Student: The target is a YgjP-like metallopeptidase domain-containing protein from Gleimia: MVDFTLYPSPPVFLRTPVFLRAQPAWWVAGSLVTVADLSTYANQPILFRGRNFKLTADTLYLRDVETLSEEAMQRALGQILKARINAMLPMLNDRFEAEPARISIKRMKTRWGSCRPDRRTLSINLHLVHLADELLEYVLVHEYAHFFARGHGRDFYQLMDQHCPDWKQRRKLLNAAVKG

The starting minibinder is: GDDDDDDSDSKILTKEEAEAAFAVMKKMVKELKYAVESGDIEKAEALVLQLLKYLRQLKPYVKANKSTDPELHETYLEIEIYLPKVVVKLSEAQ

The two are predicted to dock like this:
Amino acid sequence: MVDFTLYPSPPVFLRTPVFLRAQPAWWVAGSLVTVADLSTYANQPILFRGRNFKLTADTLYLRDVETLSEEAMQRALGQILKARINAMLPMLNDRFEAEPARISIKRMKTRWGSCRPDRRTLSINLHLVHLADELLEYVLVHEYAHFFARGHGRDFYQLMDQHCPDWKQRRKLLNAAVKG
Amino acid sequence: GDDDDDDSDSKILTKEEAEAAFAVMKKMVKELKYAVESGDIEKAEALVLQLLKYLRQLKPYVKANKSTDPELHETYLEIEIYLPKVVVKLSEAQ
């Protein structure tokens, strides 16, 4: 199990929505987006979609926006993160020649992710939904590496060097995202 | 088609265009830091919106050139990480 306890606080962009020029906005996938009703979607290019959402470069389309609760928003964020993770799985599974039996998305207080290698289970922090794909990928590679290396010794860092050569830069950026 | 808007992220800049855009963005980040420190909310909001537009414009180039232009890739991510901190600060000031 990997532990990022040195960074116990959620990123400041979890203080959502934020208001710019009196308009509410949310950080999703490294971009600031507004929320609109799914019925108003027309033909903008879609970055990610699911049954109940469409995410474009500047807009998150959701059902029933006028009655949107915090719980419904958190569920939508979880669905978005799941869609982004699922888009990365084929490449990761191929590179590692392994796949998780289960990936759980959770609110985690002290770490970005964890791995149970005996059960091939990954847990991924919901707060990663706010960050760019490169940082999400770094966390996934980190947790996949634990299928083959239990600690953070030489074998673990060799896997990181192989599968995410710029991992030191990404770790630095991820750490910077928490400070603030 | 249906992709005609100022937010189209499908077009990939040339290397020269991307480098020029990054140079402008670096200057804007310095201006943004100063605007935030001095409490110039209106200027800071305008700079944030402009930076977000540049980030969307650059995203295809950065994705296509991650291995060949790692310095620009790192700069892109640093700005993406910095902007949320500024937006929260501006939102709280209002």

Where do they meet?

Tutor: The binder's third helix lies against target Leu20, Arg21, Trp27 and Leu32. Its fourth runs from target Glu134 and Leu173 past Phe13 to the strand at Val18 and Phe19. All structures and binding effects here are computed, not measured.

Student: Taking the starting binder as the reference, what does Leu49Glu + Pro84Met + Val87Ala do?

Tutor: Leu49 touches target Arg21, Pro84 target Phe13 and Trp27, and Val87 target Val18, Leu20 and Trp27. The variant is predicted to improve binding and becomes the reference. Glu49 forms a salt bridge with Arg21, Met84 reaches target Trp27, Gly30 and Leu131, and Ala87 keeps only Trp27. Charge pairing and longer hydrophobic reach may both contribute.

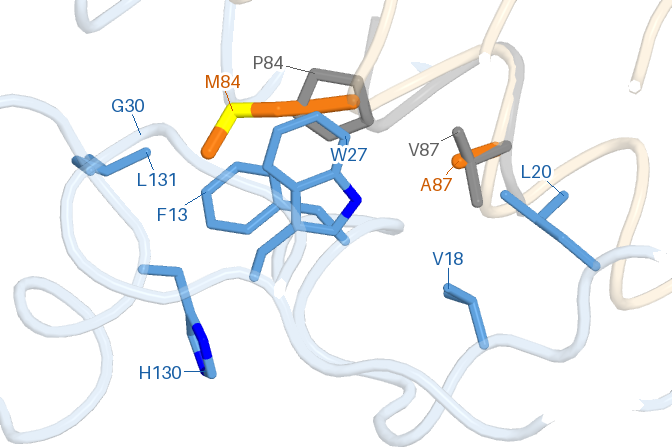
Pro84Met + Val87Ala near target Phe13 and Trp27, with old side chains gray, new ones orange and target residues blue. In every panel, a dashed line is a polar contact in that particular model; the description keeps to bonds found in a majority of the models.

Student: What about Ala46Ser + Glu80Lys + Met84Asp?

Tutor: Ala46 grazes target Arg21, Glu80 rests on target Gly30, and Met84 covers the patch around target Trp27. The predicted loss is large, with no reliable placement of the binder. Burying aspartate's charge there is one plausible cause.

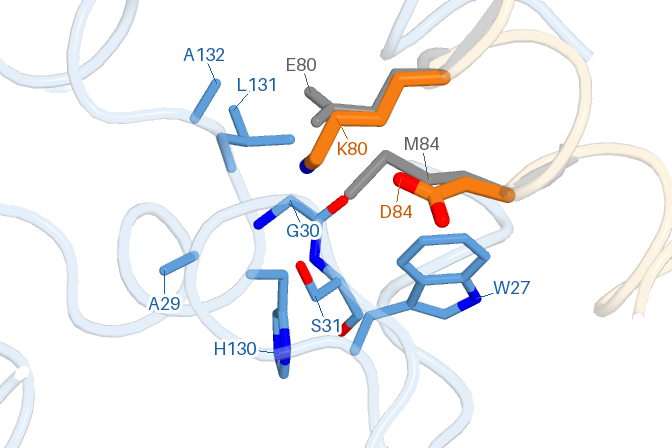
Met84Asp + Glu80Lys, overlaid on the reference pose, near target Trp27, Gly30 and Leu131.

Student: And Glu42Tyr + His73Asn + Met84Ile?

Tutor: Glu42 has no stable contact, His73 hydrogen-bonds to target Glu134, and Met84 sits as before. This variant is far inferior by the score, and its docking is uncertain. Branched isoleucine may fit less well than flexible methionine, though the other mutations could matter.

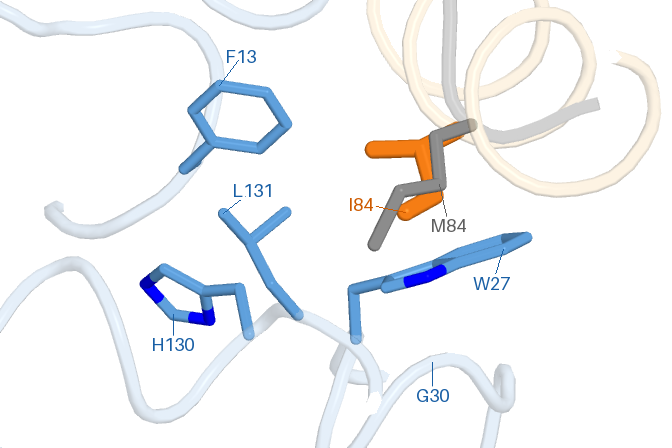
Met84Ile among target Phe13, Trp27 and Leu131.

Student: How does Glu42Ala + Lys59Asp + Ile81Gly fare?

Tutor: Glu42 lacks a partner, Lys59 skims target Ala29 and Ser31, and Ile81 lies against target Leu173 and Ala177. The set is predicted to be strongly deleterious, leaving no dependable complex. Glycine at 81 plausibly removes packing and loosens the helix.

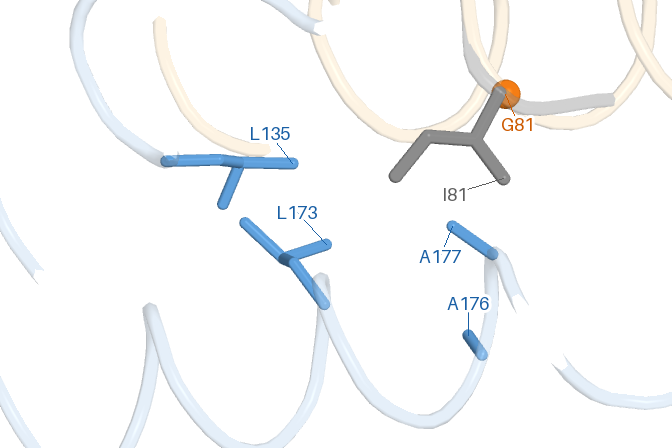
Ile81Gly, overlaid on the reference pose, facing target Leu173 and Ala177.

Student: What happens with Glu80Ala + Leu83Asp + Ser91Asn?

Tutor: Glu80 meets target Gly30, and Leu83 brushes target Trp27. Ser91 touches target Val18 and Phe19, hydrogen-bonding to the latter's backbone. Binding is predicted to be severely impaired. No trustworthy pose emerges, but a carboxylate beside Trp27 is a suspect.

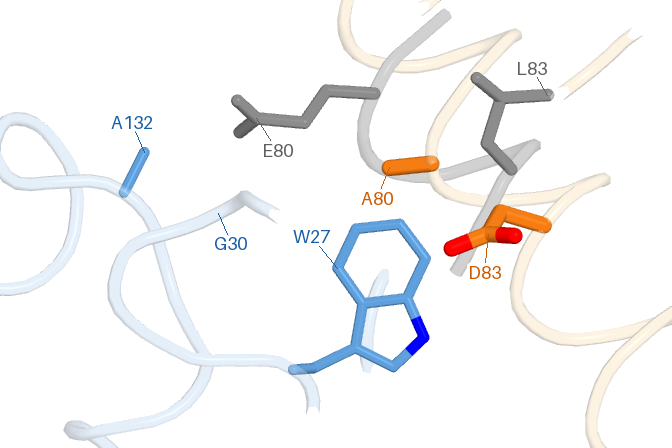
Glu80Ala + Leu83Asp, overlaid on the reference pose, beside target Trp27 and Gly30.

Student: And Val88Gly alone?

Tutor: Val88 contacts target Val12 and Phe13. The mutation is a predicted gain and enters the reference. Gly88 only grazes target Phe13 and Val18, binder Lys59 gains a hydrogen bond to target Ser31, and binder Ala87 leaves target Trp27. Glycine usually destabilizes helices, but removing bulk here may let the binder settle better.

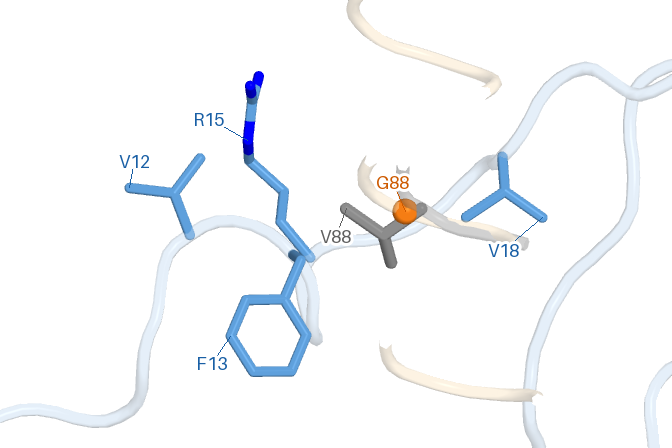
Val88Gly near target Val12, Phe13 and Val18.

Student: What does Asp9Pro do?

Tutor: Asp9, in the first helix, scarcely reaches target Ala57. The change is predicted to be neutral, so the reference stands. Pro9 has no lasting contact, suggesting a peripheral position, although binder Lys63 gains a salt bridge to target Asp133.

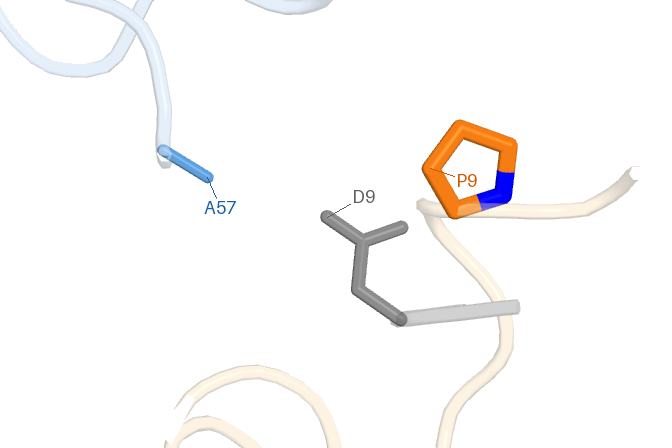
Asp9Pro near target Ala57.

Student: How about Leu52Ala?

Tutor: Leu52, in the third helix, presses against target Trp27 and Leu32. Alanine is superior by the score and is carried forward. It keeps only Leu32, and binder Glu49 loses its packing against target Arg21. However, binder Arg56, Lys63 and Leu83 gain contacts with target Ala57, Asp133 and Trp27, respectively. The smaller side chain may let its neighbors approach.

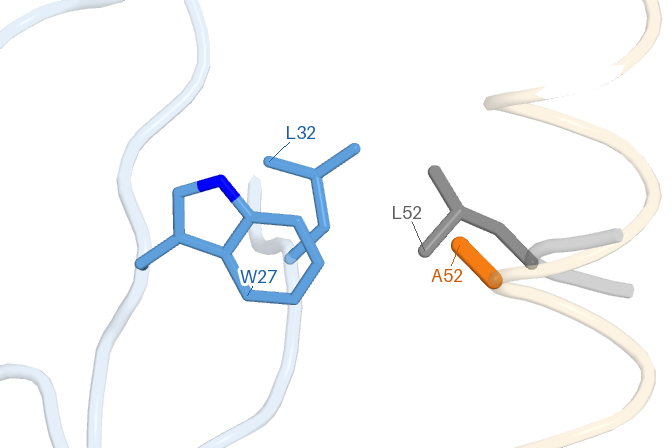
Leu52Ala facing target Trp27 and Leu32.

Student: And Val48Ile + Arg56Phe + Leu83Lys?

Tutor: Val48 lightly touches target Leu20 and Leu32. Arg56 hydrogen-bonds to that Leu32's backbone and contacts target Ala57 and Asp58, while Leu83 leans on target Trp27. A large predicted loss follows, without a credible pose. Phenylalanine cannot replace arginine's hydrogen bond, and lysine brings charge to a hydrophobic contact, so either could be responsible.

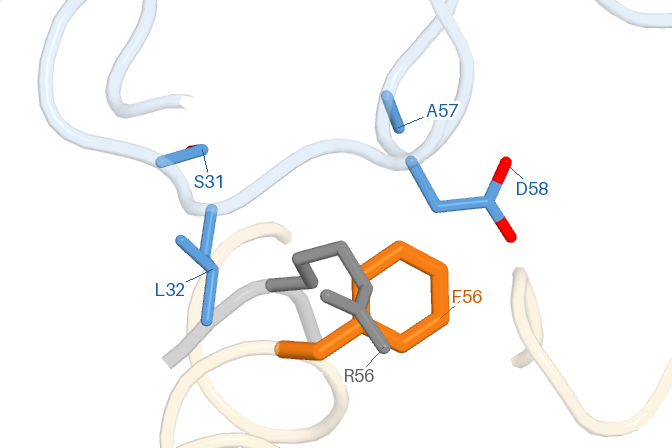
Arg56Phe near target Leu32, Ala57 and Asp58.

Student: What comes of Tyr54Lys + Glu80Gln + Ser91Thr?

Tutor: Tyr54 has no regular partner, Glu80 touches target Gly30, and Ser91 lies on target Val18 and Phe19. The combination is predicted to be beneficial and becomes the reference. Gln80 adds a hydrogen bond to Gly30's backbone, Thr91 preserves serine's contacts, and Lys54 stays unengaged. Binder Glu49 and Ala87 pick up target Leu20 and Val18, respectively. Glutamine can donate a hydrogen bond where glutamate cannot, which may help, but its effect is not isolated.

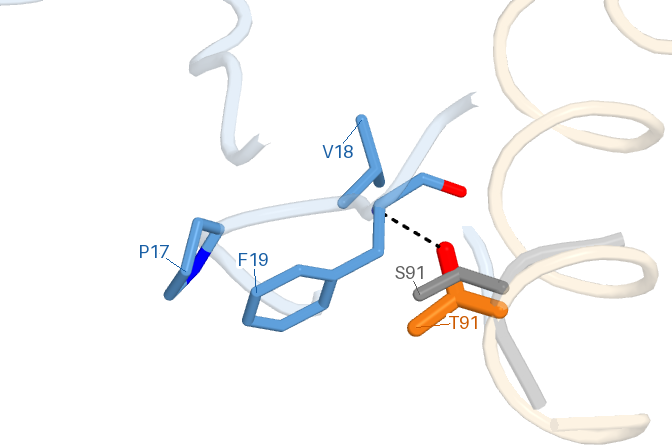
Ser91Thr alongside target Pro17, Val18 and Phe19.

Student: What about Ser10Tyr + His73Val + Glu74Asn?

Tutor: Ser10 makes no persistent contact, His73 hydrogen-bonds to target Glu134, and Glu74 grazes target Gln169. This variant is superior by the score and takes over as the reference. Tyr10 reaches target Pro45 and Ala57, Asn74 settles against Gln169, and Val73 gives up the hydrogen bond. Binder Lys66 trades proximity to target Arg170 for a salt bridge with target Glu137, though binder Asp9 nears the like-charged target Asp58. The added packing and salt bridge may outweigh the costs.

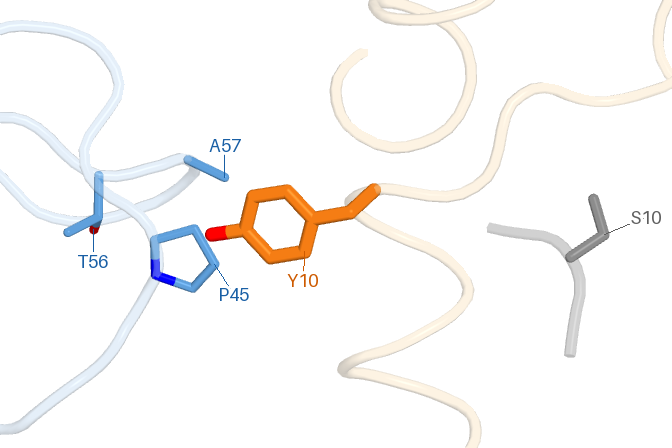
Ser10Tyr near target Pro45 and Ala57, with the earlier binder overlaid on the new pose.

Student: And Pro70Thr?

Tutor: Pro70, early in the fourth helix, just reaches target Asp166. The score is essentially unchanged, so proline stays. Threonine contacts Asp166 more fully, apparently to little effect.

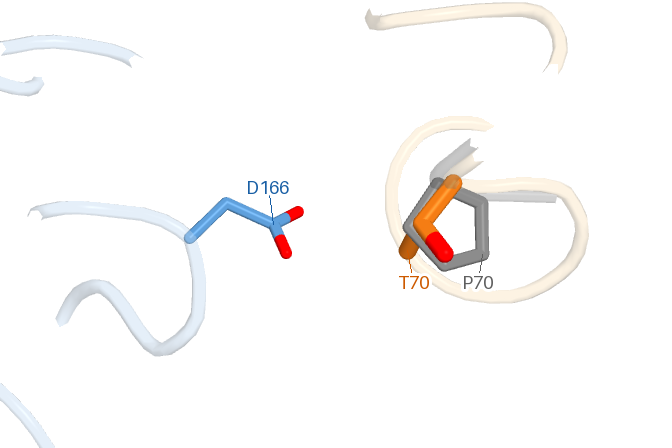
Pro70Thr beside target Asp166.

Student: How does Leu83Tyr + Met84Val + Thr91Leu fare?

Tutor: Leu83 touches target Trp27, and Met84 now nestles among target Phe13, Trp27, His130 and Leu131. Thr91 meets target Arg15, Val18 and Phe19, with its backbone hydrogen bond to Phe19. The variant is predicted to impair binding greatly and cannot be placed reliably. Valine lacks methionine's reach and leucine lacks a hydroxyl, either of which might explain it.

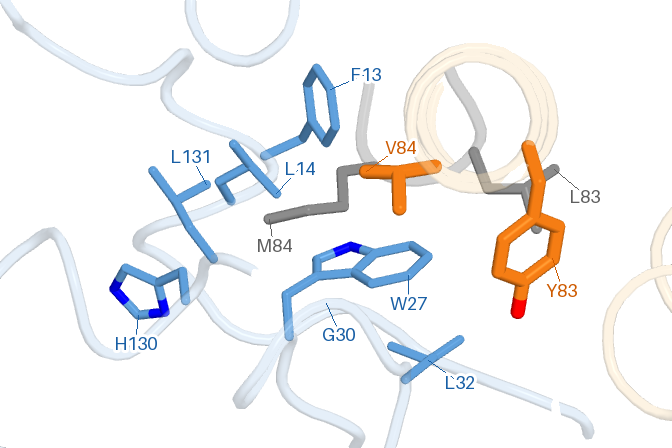
Met84Val + Leu83Tyr near target Phe13, Trp27 and Leu131.

Student: What if Thr91Ser restores the original residue?

Tutor: Thr91 holds those same contacts. Reversion is predicted to be neutral, and threonine remains. Serine loses target Arg15 but keeps the hydrogen bond to target Phe19. The hydroxyl thus seems more important than the methyl, and the earlier predicted gain probably owes more to Glu80Gln or Tyr54Lys.

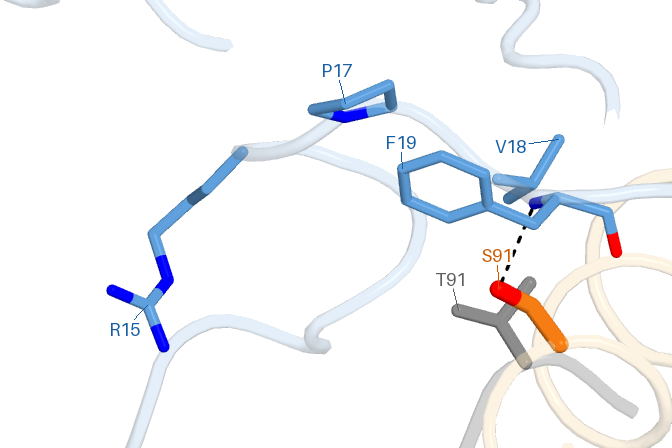
Thr91Ser near target Arg15, Val18 and Phe19.

Student: And Tyr10Leu?

Tutor: Tyr10 lies on target Pro45 and Ala57. The variant is about level by the score, so tyrosine is retained. Leucine loses both contacts, suggesting that they contribute little.

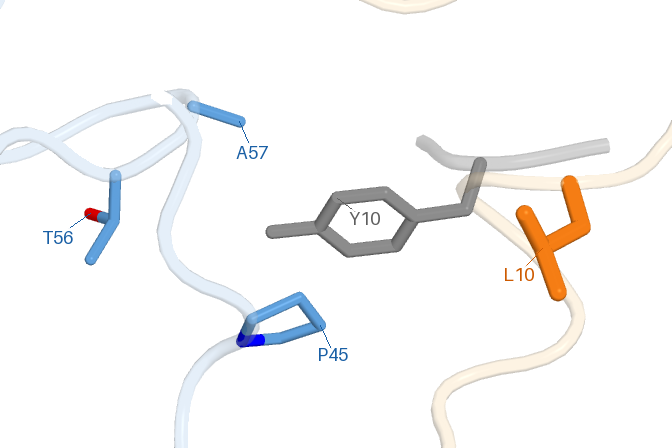
Tyr10Leu near target Pro45, Thr56 and Ala57.

Student: What does Glu45Ala + Leu77Ala + Ala87Leu do?

Tutor: Glu45 contacts target Leu20 and Arg21, hydrogen-bonding to the latter's backbone. Leu77 sits against target Glu134, Leu135 and Leu173, and Ala87 against target Val18. The result is far inferior by the score. Ala45 merely brushes Leu20, Ala77 keeps only Leu135, and binder Gln80 loses its hydrogen bond. Leu87 adds target Leu20 and Leu32, but this apparently cannot compensate, and its bulk might itself shift the helix.

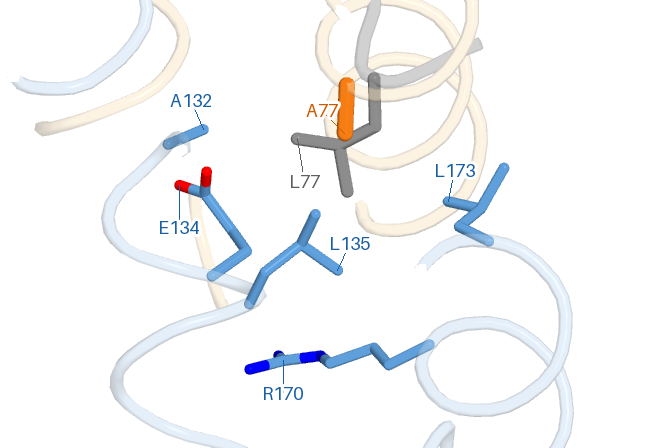
Leu77Ala facing target Glu134, Leu135 and Leu173.

Student: Which design is best overall?

Tutor: The reference that acquires Ser10Tyr + His73Val + Glu74Asn is far superior to the start by the score, with a confidently modelled interface: GDDDDDDSDYKILTKEEAEAAFAVMKKMVKELKYAVESGDIEKAEALVEQLAKKLRQLKPYVKANKSTDPELVNTYLEIQIYLMKVAGKLTEAQ

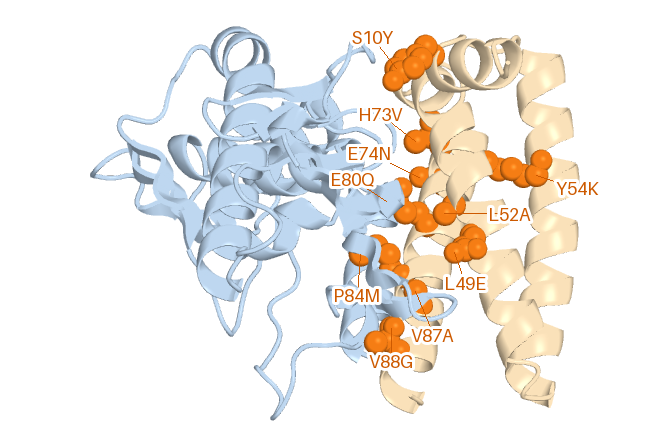
The final complex, with the target pale blue, the binder pale orange and side chains that differ from the start as orange spheres.

Student: So what does this target want from a binder?

Tutor: The predictions favor a hydrophobic face on the binder's fourth helix: Leu77 and Ile81 against the target's helices, and Leu83 and a long, flexible Met84 at target Trp27. Small residues suit binder positions 52 and 88, the only gains traced to single mutations.

Around that core, they favor hydrogen bonds to the target's backbone from binder Glu45, Arg56, Gln80 and a serine or threonine at 91. Binder Glu49, Lys63 and Lys66 supply opposite charges for target Arg21, Asp133 and Glu137.

They disfavor charge at 83 or 84, branching near the backbone at 84, truncation at 45, 77 or 81, and replacing the hydrogen-bonding groups at 56 or 91. Those cautions all come from combined mutations, so each one's share remains uncertain.